Side-chain changes in a nanobody modelled against a SiaC family protein

The target was a SiaC family regulatory phosphoprotein domain-containing protein from Bacteroidota.

Target sequence: MEVLKLKGTNVSPEVKFDHIAMTFDISGYSRPENVRDFYLPILKWLEQFVVELSTNRPSISKPIAFNFRLIYFNSSSAKFIFDMITHINAIHAIKFPVMVNWYYDEDDEELKEAGEELSEMADFSFSYYEVKKAK

Starting nanobody, numbered sequentially along the chain: EVQLLESGGGEVQPGGSLRLSCAASGFLSRISIMSWYRQAPGKQREWVSVIIDDERIEYAESVKGRFTISRDNAKNTLYLQMSSLRAEDTAVYYCARLDFLGDSSARPSWGQGTLVTVKP

This is the structural model for those sequences.
């Protein structure tokens, strides 16, 4: 499998899922015109990653951390974000330590609450990081 | 406000079948995500299955091929058809619904649970 790299736009997140470096980041705004076309390749990549982990059973020294640095997402994106959480949950289910790091801007209580509510649906823990506003 | 009520639990022999129902009050919309979770005695709650829309259905590996999730939007009801039941399927089964009420938002609702006991 290849590293997943998607360039961010003003309507779609930047995605860098690197299973070699074990770094997994999604960031930016999510309101793509074709939400399915944007997210299905990401979900397919995660399915392949779960298969690779299950087959190879590598020795993992630190939790597999997914960094969600989203600034905004619309309701159609939210369904696919939840589906990403379900795919990450599959890593936990095959006994690899996994976590989500959920980033939110300091004044965005709704985004923080969305992360907290999504974490209630997962079998693993989220960590929350407040991003301070720049001057 | 959404209320969820599970039913259909009970005692069953190994290899048996049960059908769980989850009746939802309030609006069911196609944008809602419906799922089943379970909690065995002394264990943490774990995800079992989800139906995100009519086309996207996922199962935990431990139940794949034995359990089928479905929903009837006209009856506001979620189902879990369980077959080939094993002792390790013994748990309280919870229905859950995730609503997206606005942008950058998510709102879960949980039922009270229904007990499934598979006799050893």
């Amino acid at each position: 499998m290849e590293v997943l790299k998607l360039k961010g736009t003003n309507v779609s997140p930047e995605v860098k899922f690197d299973h070699i470096a074990m770094t997994f980041d999604i960031s930016g705004y999510s309101r793509p015109e074709n939400v399915r076309d944007f997210y299905l390749p990401i979900l397919k990549w995660l399915e392949q990653f779960v298969v690779e982990l299950s087959t190879n059973r590598p020795s993992i020294s630190k939790p597999i951390a997914f960094n969600f640095r989203l600034i905004y997402f619309n309701s159609s994106s939210a369904k696919f974000i939840f589906d990403m959480i379900t795919h990450i949950n599959a890593i936990h289910a095959i006994k690899f330590p996994v976590m989500v790091n959920w980033y939110y801007d300091e004044d965005d209580e709704e985004l923080k609450e969305a992360g907290e509510e999504l974490s209630e649906m997962a079998d693993f823990s989220f960590s929350y990081y407040e991003v301070k506003k720049a001057k | 406000e959404v209320q969820l009520l599970e039913s259909g639990g009970g005692e069953v022999q190994p290899g048996g079948s049960l059908r769980l129902s989850c009746a939802a009050s309030g609006f069911l919309s196609r944008i809602s995500i419906m799922s089943w979770y379970r909690q065995a005695p002394g264990k943490q709650r774990e995800w079992v299955s989800v139906i995100i829309d009519d086309e996207r259905i996922e199962y935990a590996e431990s139940v794949k091929g034995r359990f089928t999730i479905s929903r009837d939007n006209a009856k506001n009801t979620l189902y879990l058809q369980m077959s080939s039941l094993r002792a390790e399927d013994t748990a309280v089964y919870y229905c859950a619904r995730l609503d997206f009420l606005g942008d950058s938002s998510a709102r879960p609702s949980w039922g009270q649970g229904t007990l499934v006991t598979v006799k050893p």

Every structure and every effect on binding described here was predicted computationally, and none was measured.

The variant combining Arg30 to Ser with Arg56 to Lys, modelled in complex with the target, was seemingly a weaker binder than the starting design. Position 30, in CDR1, made no lasting contact either way. In CDR2, Arg56 had rested on target Phe80 and formed a salt bridge with target Asp83. Lysine kept that bridge and added one to target Glu47, but left Phe80. The lost packing may have mattered, although the mutations were not separated. Neither was kept.

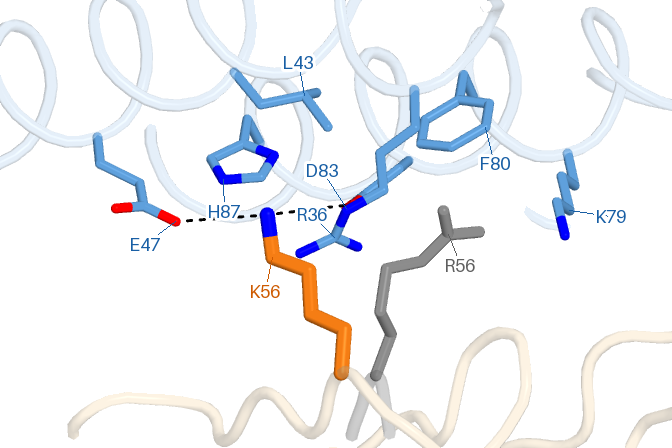
Arg56 to Lys, with the old side chain in gray, the new one in orange and target residues, including Glu47, Phe80 and Asp83, in blue. Here and below, any dashes link polar atoms that lie close in one sampled model; the discussion ignores those that don't recur across predictions.

With Ile52 to Asn, predicted affinity was lowered relative to the running best, still the starting design. This CDR2 isoleucine had packed against target Asp83, whereas asparagine hydrogen-bonded to it and lay against target Lys79. Since new salt bridges from binder Asp53 and Asp54 did not compensate, a nonpolar side chain seemed better suited here.

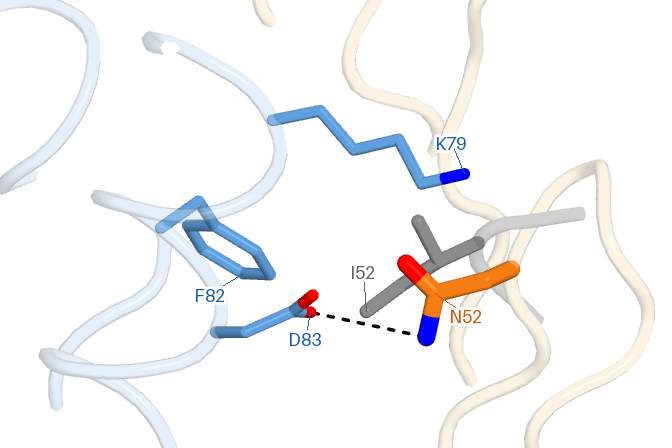
Ile52 to Asn, beside target Lys79, Phe82 and Asp83.

Introduced into the running best, Glu58 to Tyr produced a predicted gain in binding. The CDR2 glutamate had sat near two like charges, target Glu47 and Asp83. Tyrosine instead hydrogen-bonded to Asp83 and packed along the target helix at Asp83, Thr86 and His87, plausibly replacing repulsion with a close fit. The mutation was carried forward.

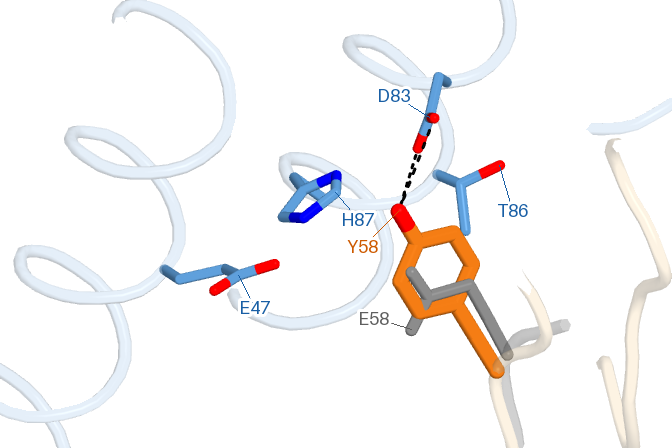
Glu58 to Tyr, with target Glu47, Asp83, Thr86 and His87.

According to the model, Ser104 to Gly likely diminished binding. The CDR3 serine had packed against target Phe73 and hydrogen-bonded to its backbone, including through its own main chain. Glycine only grazed this loop, and binder Asp103 lost its hydrogen bond to target Tyr72. Removing the hydroxyl and adding flexibility probably loosened the pairing of the two loops, and serine was retained.

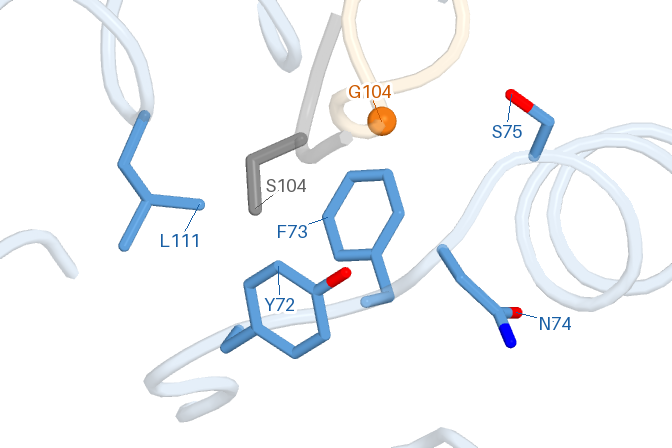
Ser104 to Gly, alongside target Tyr72, Phe73, Asn74 and Ser75.

For predicted binding, Ala106 to Arg was very harmful. The CDR3 alanine had lain against target Leu118, its backbone hydrogen-bonded to target Glu117. The variant could not be placed reliably on the target and was discarded. A long, charged side chain may have been hard to accommodate so close to this helix.

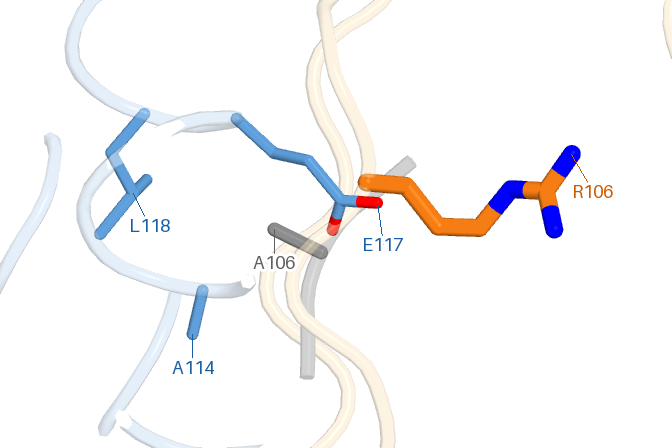
Ala106 to Arg, overlaid on the earlier pose near target Ala114, Glu117 and Leu118.

Computed affinity following Tyr58 to Trp and Ser109 to Asn turned out far lower, and no trustworthy complex emerged. Tyr58 had engaged target Asp83, Thr86 and His87, while Ser109 in CDR3 had only brushed target Met121. Tryptophan is bulkier than tyrosine and lacks its hydroxyl, which could have spoiled the fit, but the loss could not be assigned to either mutation. Both were dropped.

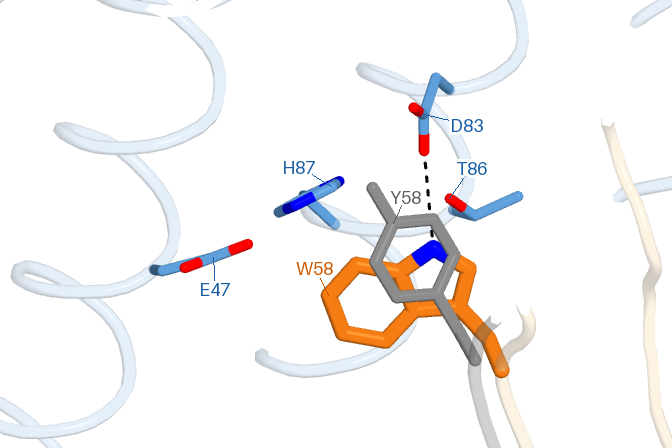
Tyr58 to Trp, with target Glu47, Asp83, Thr86 and His87.

The Val50 to Asp variant appeared in the model to be a much weaker binder. The CDR2 valine had made only light contact with target Phe82 and Thr86, yet with aspartate the binding geometry became uncertain. Burying a carboxylate beside an aromatic ring would be costly, which may explain the size of the effect. Valine stayed.

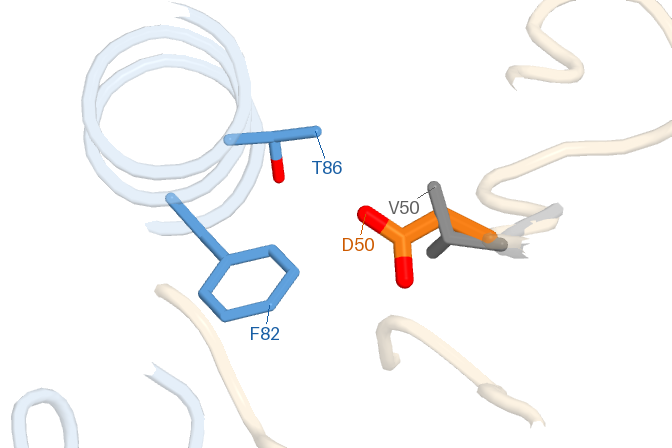
Val50 to Asp, superimposed on the earlier pose beside target Phe82 and Thr86.

With Asp103 to Val and Ala106 to Glu, both in CDR3, predicted affinity fell far below that of the running best, and no dependable pose was found. Valine could not reproduce a side-chain hydrogen bond to target Tyr72, the partner of Asp103, and glutamate would bring a negative charge close to target Glu117 and Leu118. Either could have been responsible, and neither was kept.

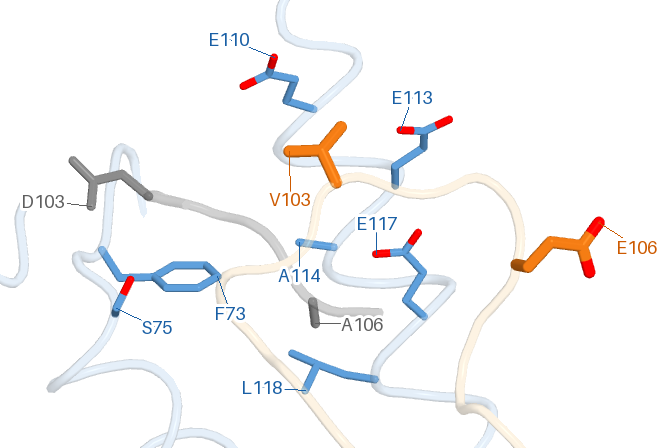
Asp103 to Val and Ala106 to Glu, overlaid on the earlier pose near target Phe73, Glu117 and Leu118.

Introduced together, Ile33 to Val and Ala106 to Val produced a gain in modelled binding. In CDR1, Val33 kept the contact with target Phe82 but gave up that with Lys79. Val106 lacked alanine's backbone hydrogen bond but packed more broadly, across target Ala114, Glu117 and Leu118, and binder Phe100 now reached target Phe82. A compact nonpolar group may have filled the space at 106 better, though the credit belonged to the pair. Both entered the running best.

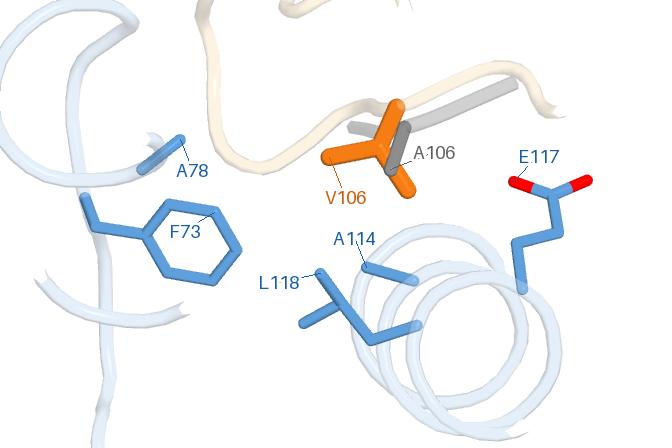
Ala106 to Val, among target Phe73, Ala114, Glu117 and Leu118.

The model indicated that Gly102 to Ser likely weakened binding. The CDR3 glycine had skimmed target Phe73, Asn74 and Ser75, and serine skimmed only Ser75. Such faint contacts did not explain the result, although the loop may have needed a backbone conformation easier for glycine. The mutation was not retained.

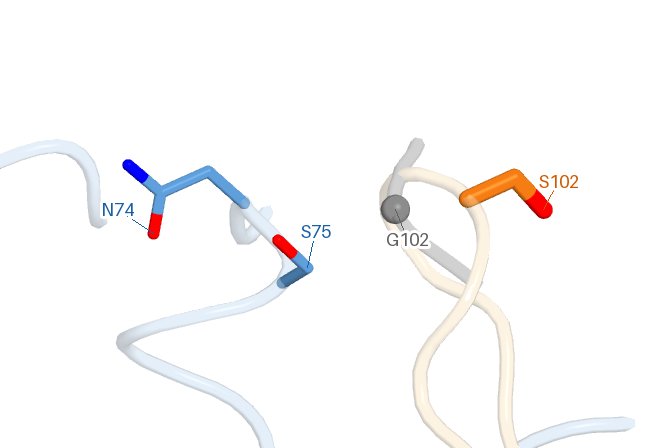
Gly102 to Ser, next to target Asn74 and Ser75.

For binding as modelled, Arg56 to Phe was strongly detrimental. Arginine had packed against target Asp83 and paired with its charge. Phenylalanine, unable to form that salt bridge, lay instead against target Leu40, Leu43, Lys44, Glu47 and His87. The new packing was apparently no substitute for arginine's interactions, and the variant was set aside.

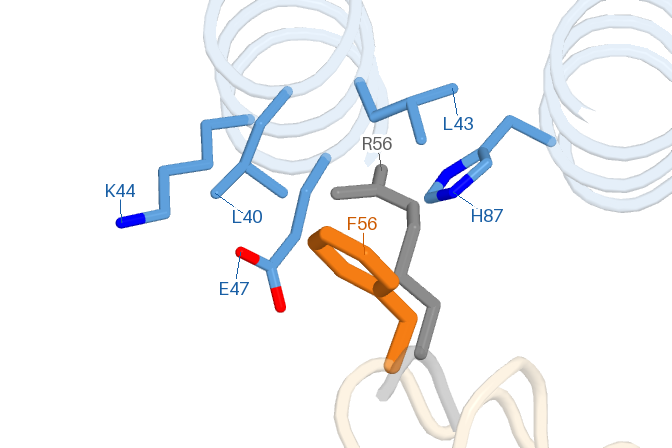
Arg56 to Phe, with the previous binder overlaid on the new pose near target Leu40, Leu43, Glu47 and His87.

Predicted affinity after Asp53 to Trp and Ala96 to Tyr proved much lower, with no credible placement of the binder. Asp53 in CDR2 had formed a salt bridge with target Lys79, and Ala96 in CDR3 had touched target Met121. The missing charge or crowding by either large ring could account for the loss. Neither mutation was carried forward.

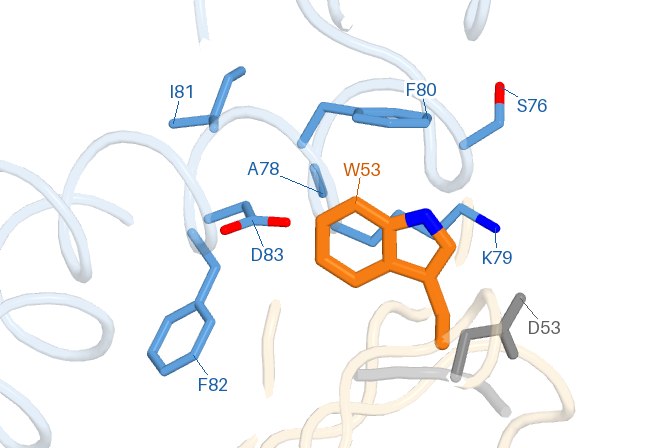
Asp53 to Trp, superimposed on the earlier pose near target Ser76, Lys79 and Phe80.

The variant carrying Tyr58 to Arg and Pro108 to Leu was, by prediction, a far weaker binder. Tyrosine had fitted against target Asp83, Thr86 and His87, and the CDR3 proline against target Glu117 and Glu120. The new complex was too uncertain to interpret, so this variant alone could not show which mutation mattered. The running best stood.

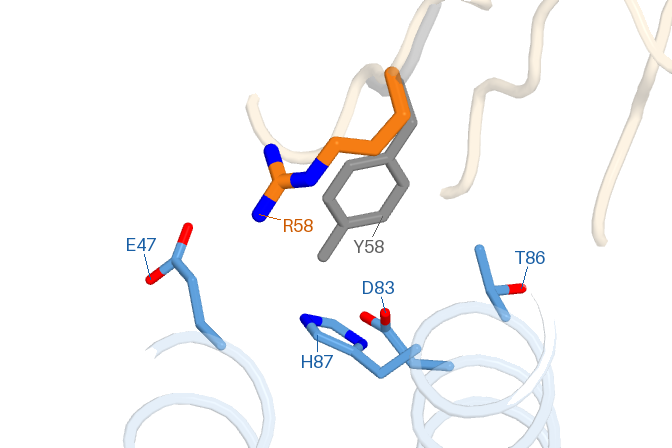
Tyr58 to Arg, overlaid on the earlier pose with target Glu47, Asp83, Thr86 and His87.

With Glu55 to Asp, computed affinity was raised relative to the running best. The CDR2 glutamate had bridged to both target Arg36 and Lys79, whereas the shorter aspartate paired with Arg36 alone. Binder Val33 and Ile52 gained packing against Lys79 as binder Asp53 lost it, and binder Leu98 met target Met121. The benefit may therefore have come from a resettling of the interface. Asp55 was adopted.

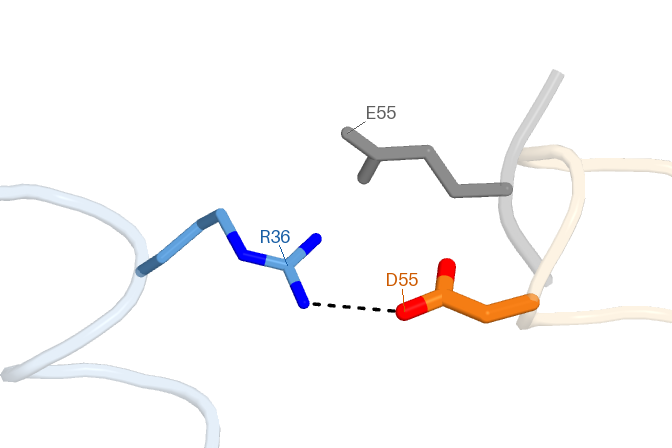
Glu55 to Asp, with the previous binder overlaid on the new pose beside target Arg36.

Placed in the new running best, Asp53 to Glu produced no appreciable change in predicted binding. Both acids formed a salt bridge with target Lys79, suggesting that this CDR2 position tolerated a little extra length when the charge was preserved. Aspartate was retained.

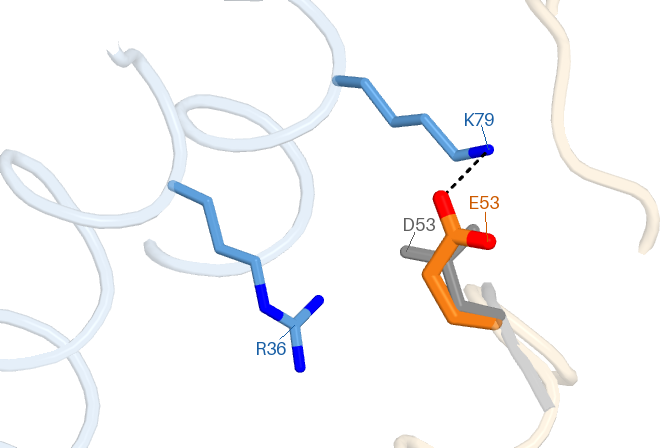
Asp53 to Glu, with target Arg36 and Lys79.

Judging from the model, Pro108 to Leu alone likely had little effect on binding. Proline had rested on target Glu117 and Glu120, while leucine made a backbone hydrogen bond to Glu117 and packed against Glu120 and Met121. Binder Trp47 and Trp110 lost hydrogen bonds, perhaps offsetting those gains, and proline stayed. This pointed to Tyr58 to Arg as the likelier cause of the earlier paired loss, although the backgrounds differed at position 55.

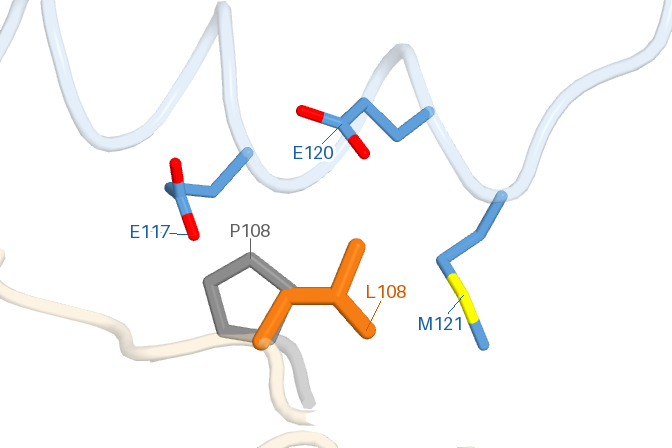
Pro108 to Leu, beside target Glu117, Glu120 and Met121.

For computed binding, Arg56 to Trp was severely damaging. Tryptophan lay against target Leu40, giving up arginine's contact with target Phe80 and salt bridge with Asp83, and binder Asp55 lost its bridge to target Arg36. As with phenylalanine, an aromatic ring seemed unable to replace the charged group, even though arginine sat near the like charge of Arg36. The variant was rejected.

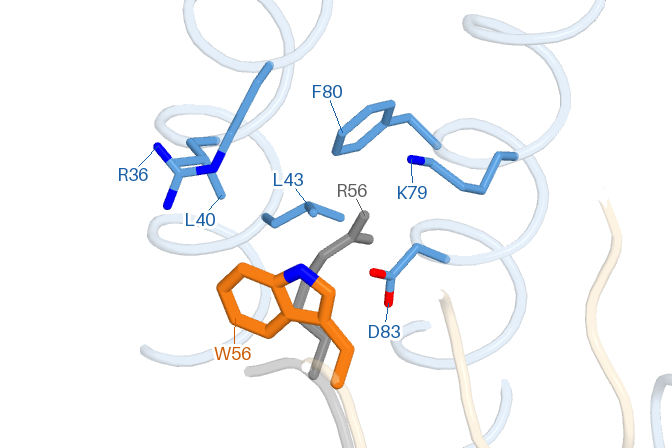
Arg56 to Trp, among target Arg36, Leu40, Phe80 and Asp83.

Modelled affinity following Ser105 to Phe came out far lower. The CDR3 serine had scarcely met target Phe73. Phenylalanine packed against target Ala114 and Glu117, but packing was lost between binder Phe100 and target Phe82, and between binder Trp110 and target Glu120. The ring may have made its own contacts by shifting the loop around it, and it was not kept.

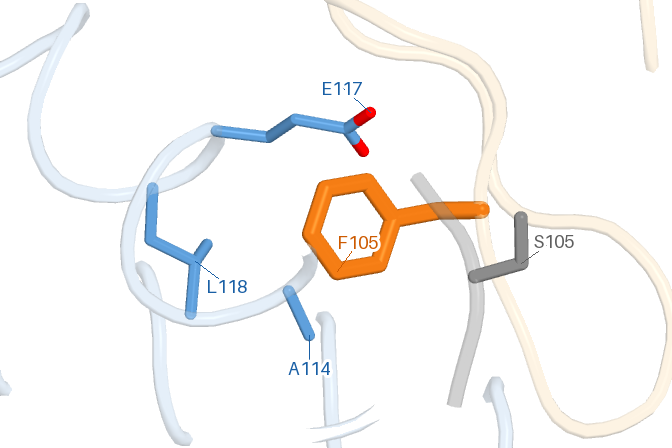
Ser105 to Phe, with the previous binder overlaid on the new pose near target Ala114, Glu117 and Leu118.

The best design overall carried Ile33 to Val, Glu55 to Asp, Glu58 to Tyr and Ala106 to Val. It was predicted to bind far better than the starting design, with a confidently modelled interface.

Final sequence: EVQLLESGGGEVQPGGSLRLSCAASGFLSRISVMSWYRQAPGKQREWVSVIIDDDRIYYAESVKGRFTISRDNAKNTLYLQMSSLRAEDTAVYYCARLDFLGDSSVRPSWGQGTLVTVKP

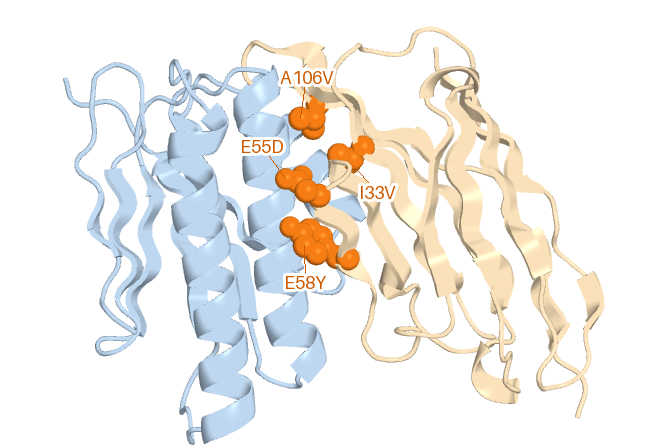
The final complex, with the target in pale blue, the binder in pale orange and side chains differing from the start as orange spheres.

Taken together, the predictions favored a binder that covered target Phe82, Leu118 and Met121 with nonpolar side chains and matched the charges nearby. Binder Val33, Val50, Ile52, Leu98 and Phe100 gathered around Phe82, while Ala96, Leu98 and framework Tyr37 and Trp110 met Met121, although several of these positions were never varied. In CDR2, the preferred residues were either acid at 53 for target Lys79, aspartate at 55 for target Arg36, and arginine at 56 and tyrosine at 58 for target Asp83 and its neighbours. In CDR3, they were glycine at 102, serine at 104 against the backbone of target Phe73, and a small nonpolar residue at 106, with proline or leucine acceptable at 108. The predictions disfavored charge at binder positions 50 and 106, asparagine at 52, an acid and probably arginine at 58, and aromatic rings at 56 or 105, even where those rings found new contacts.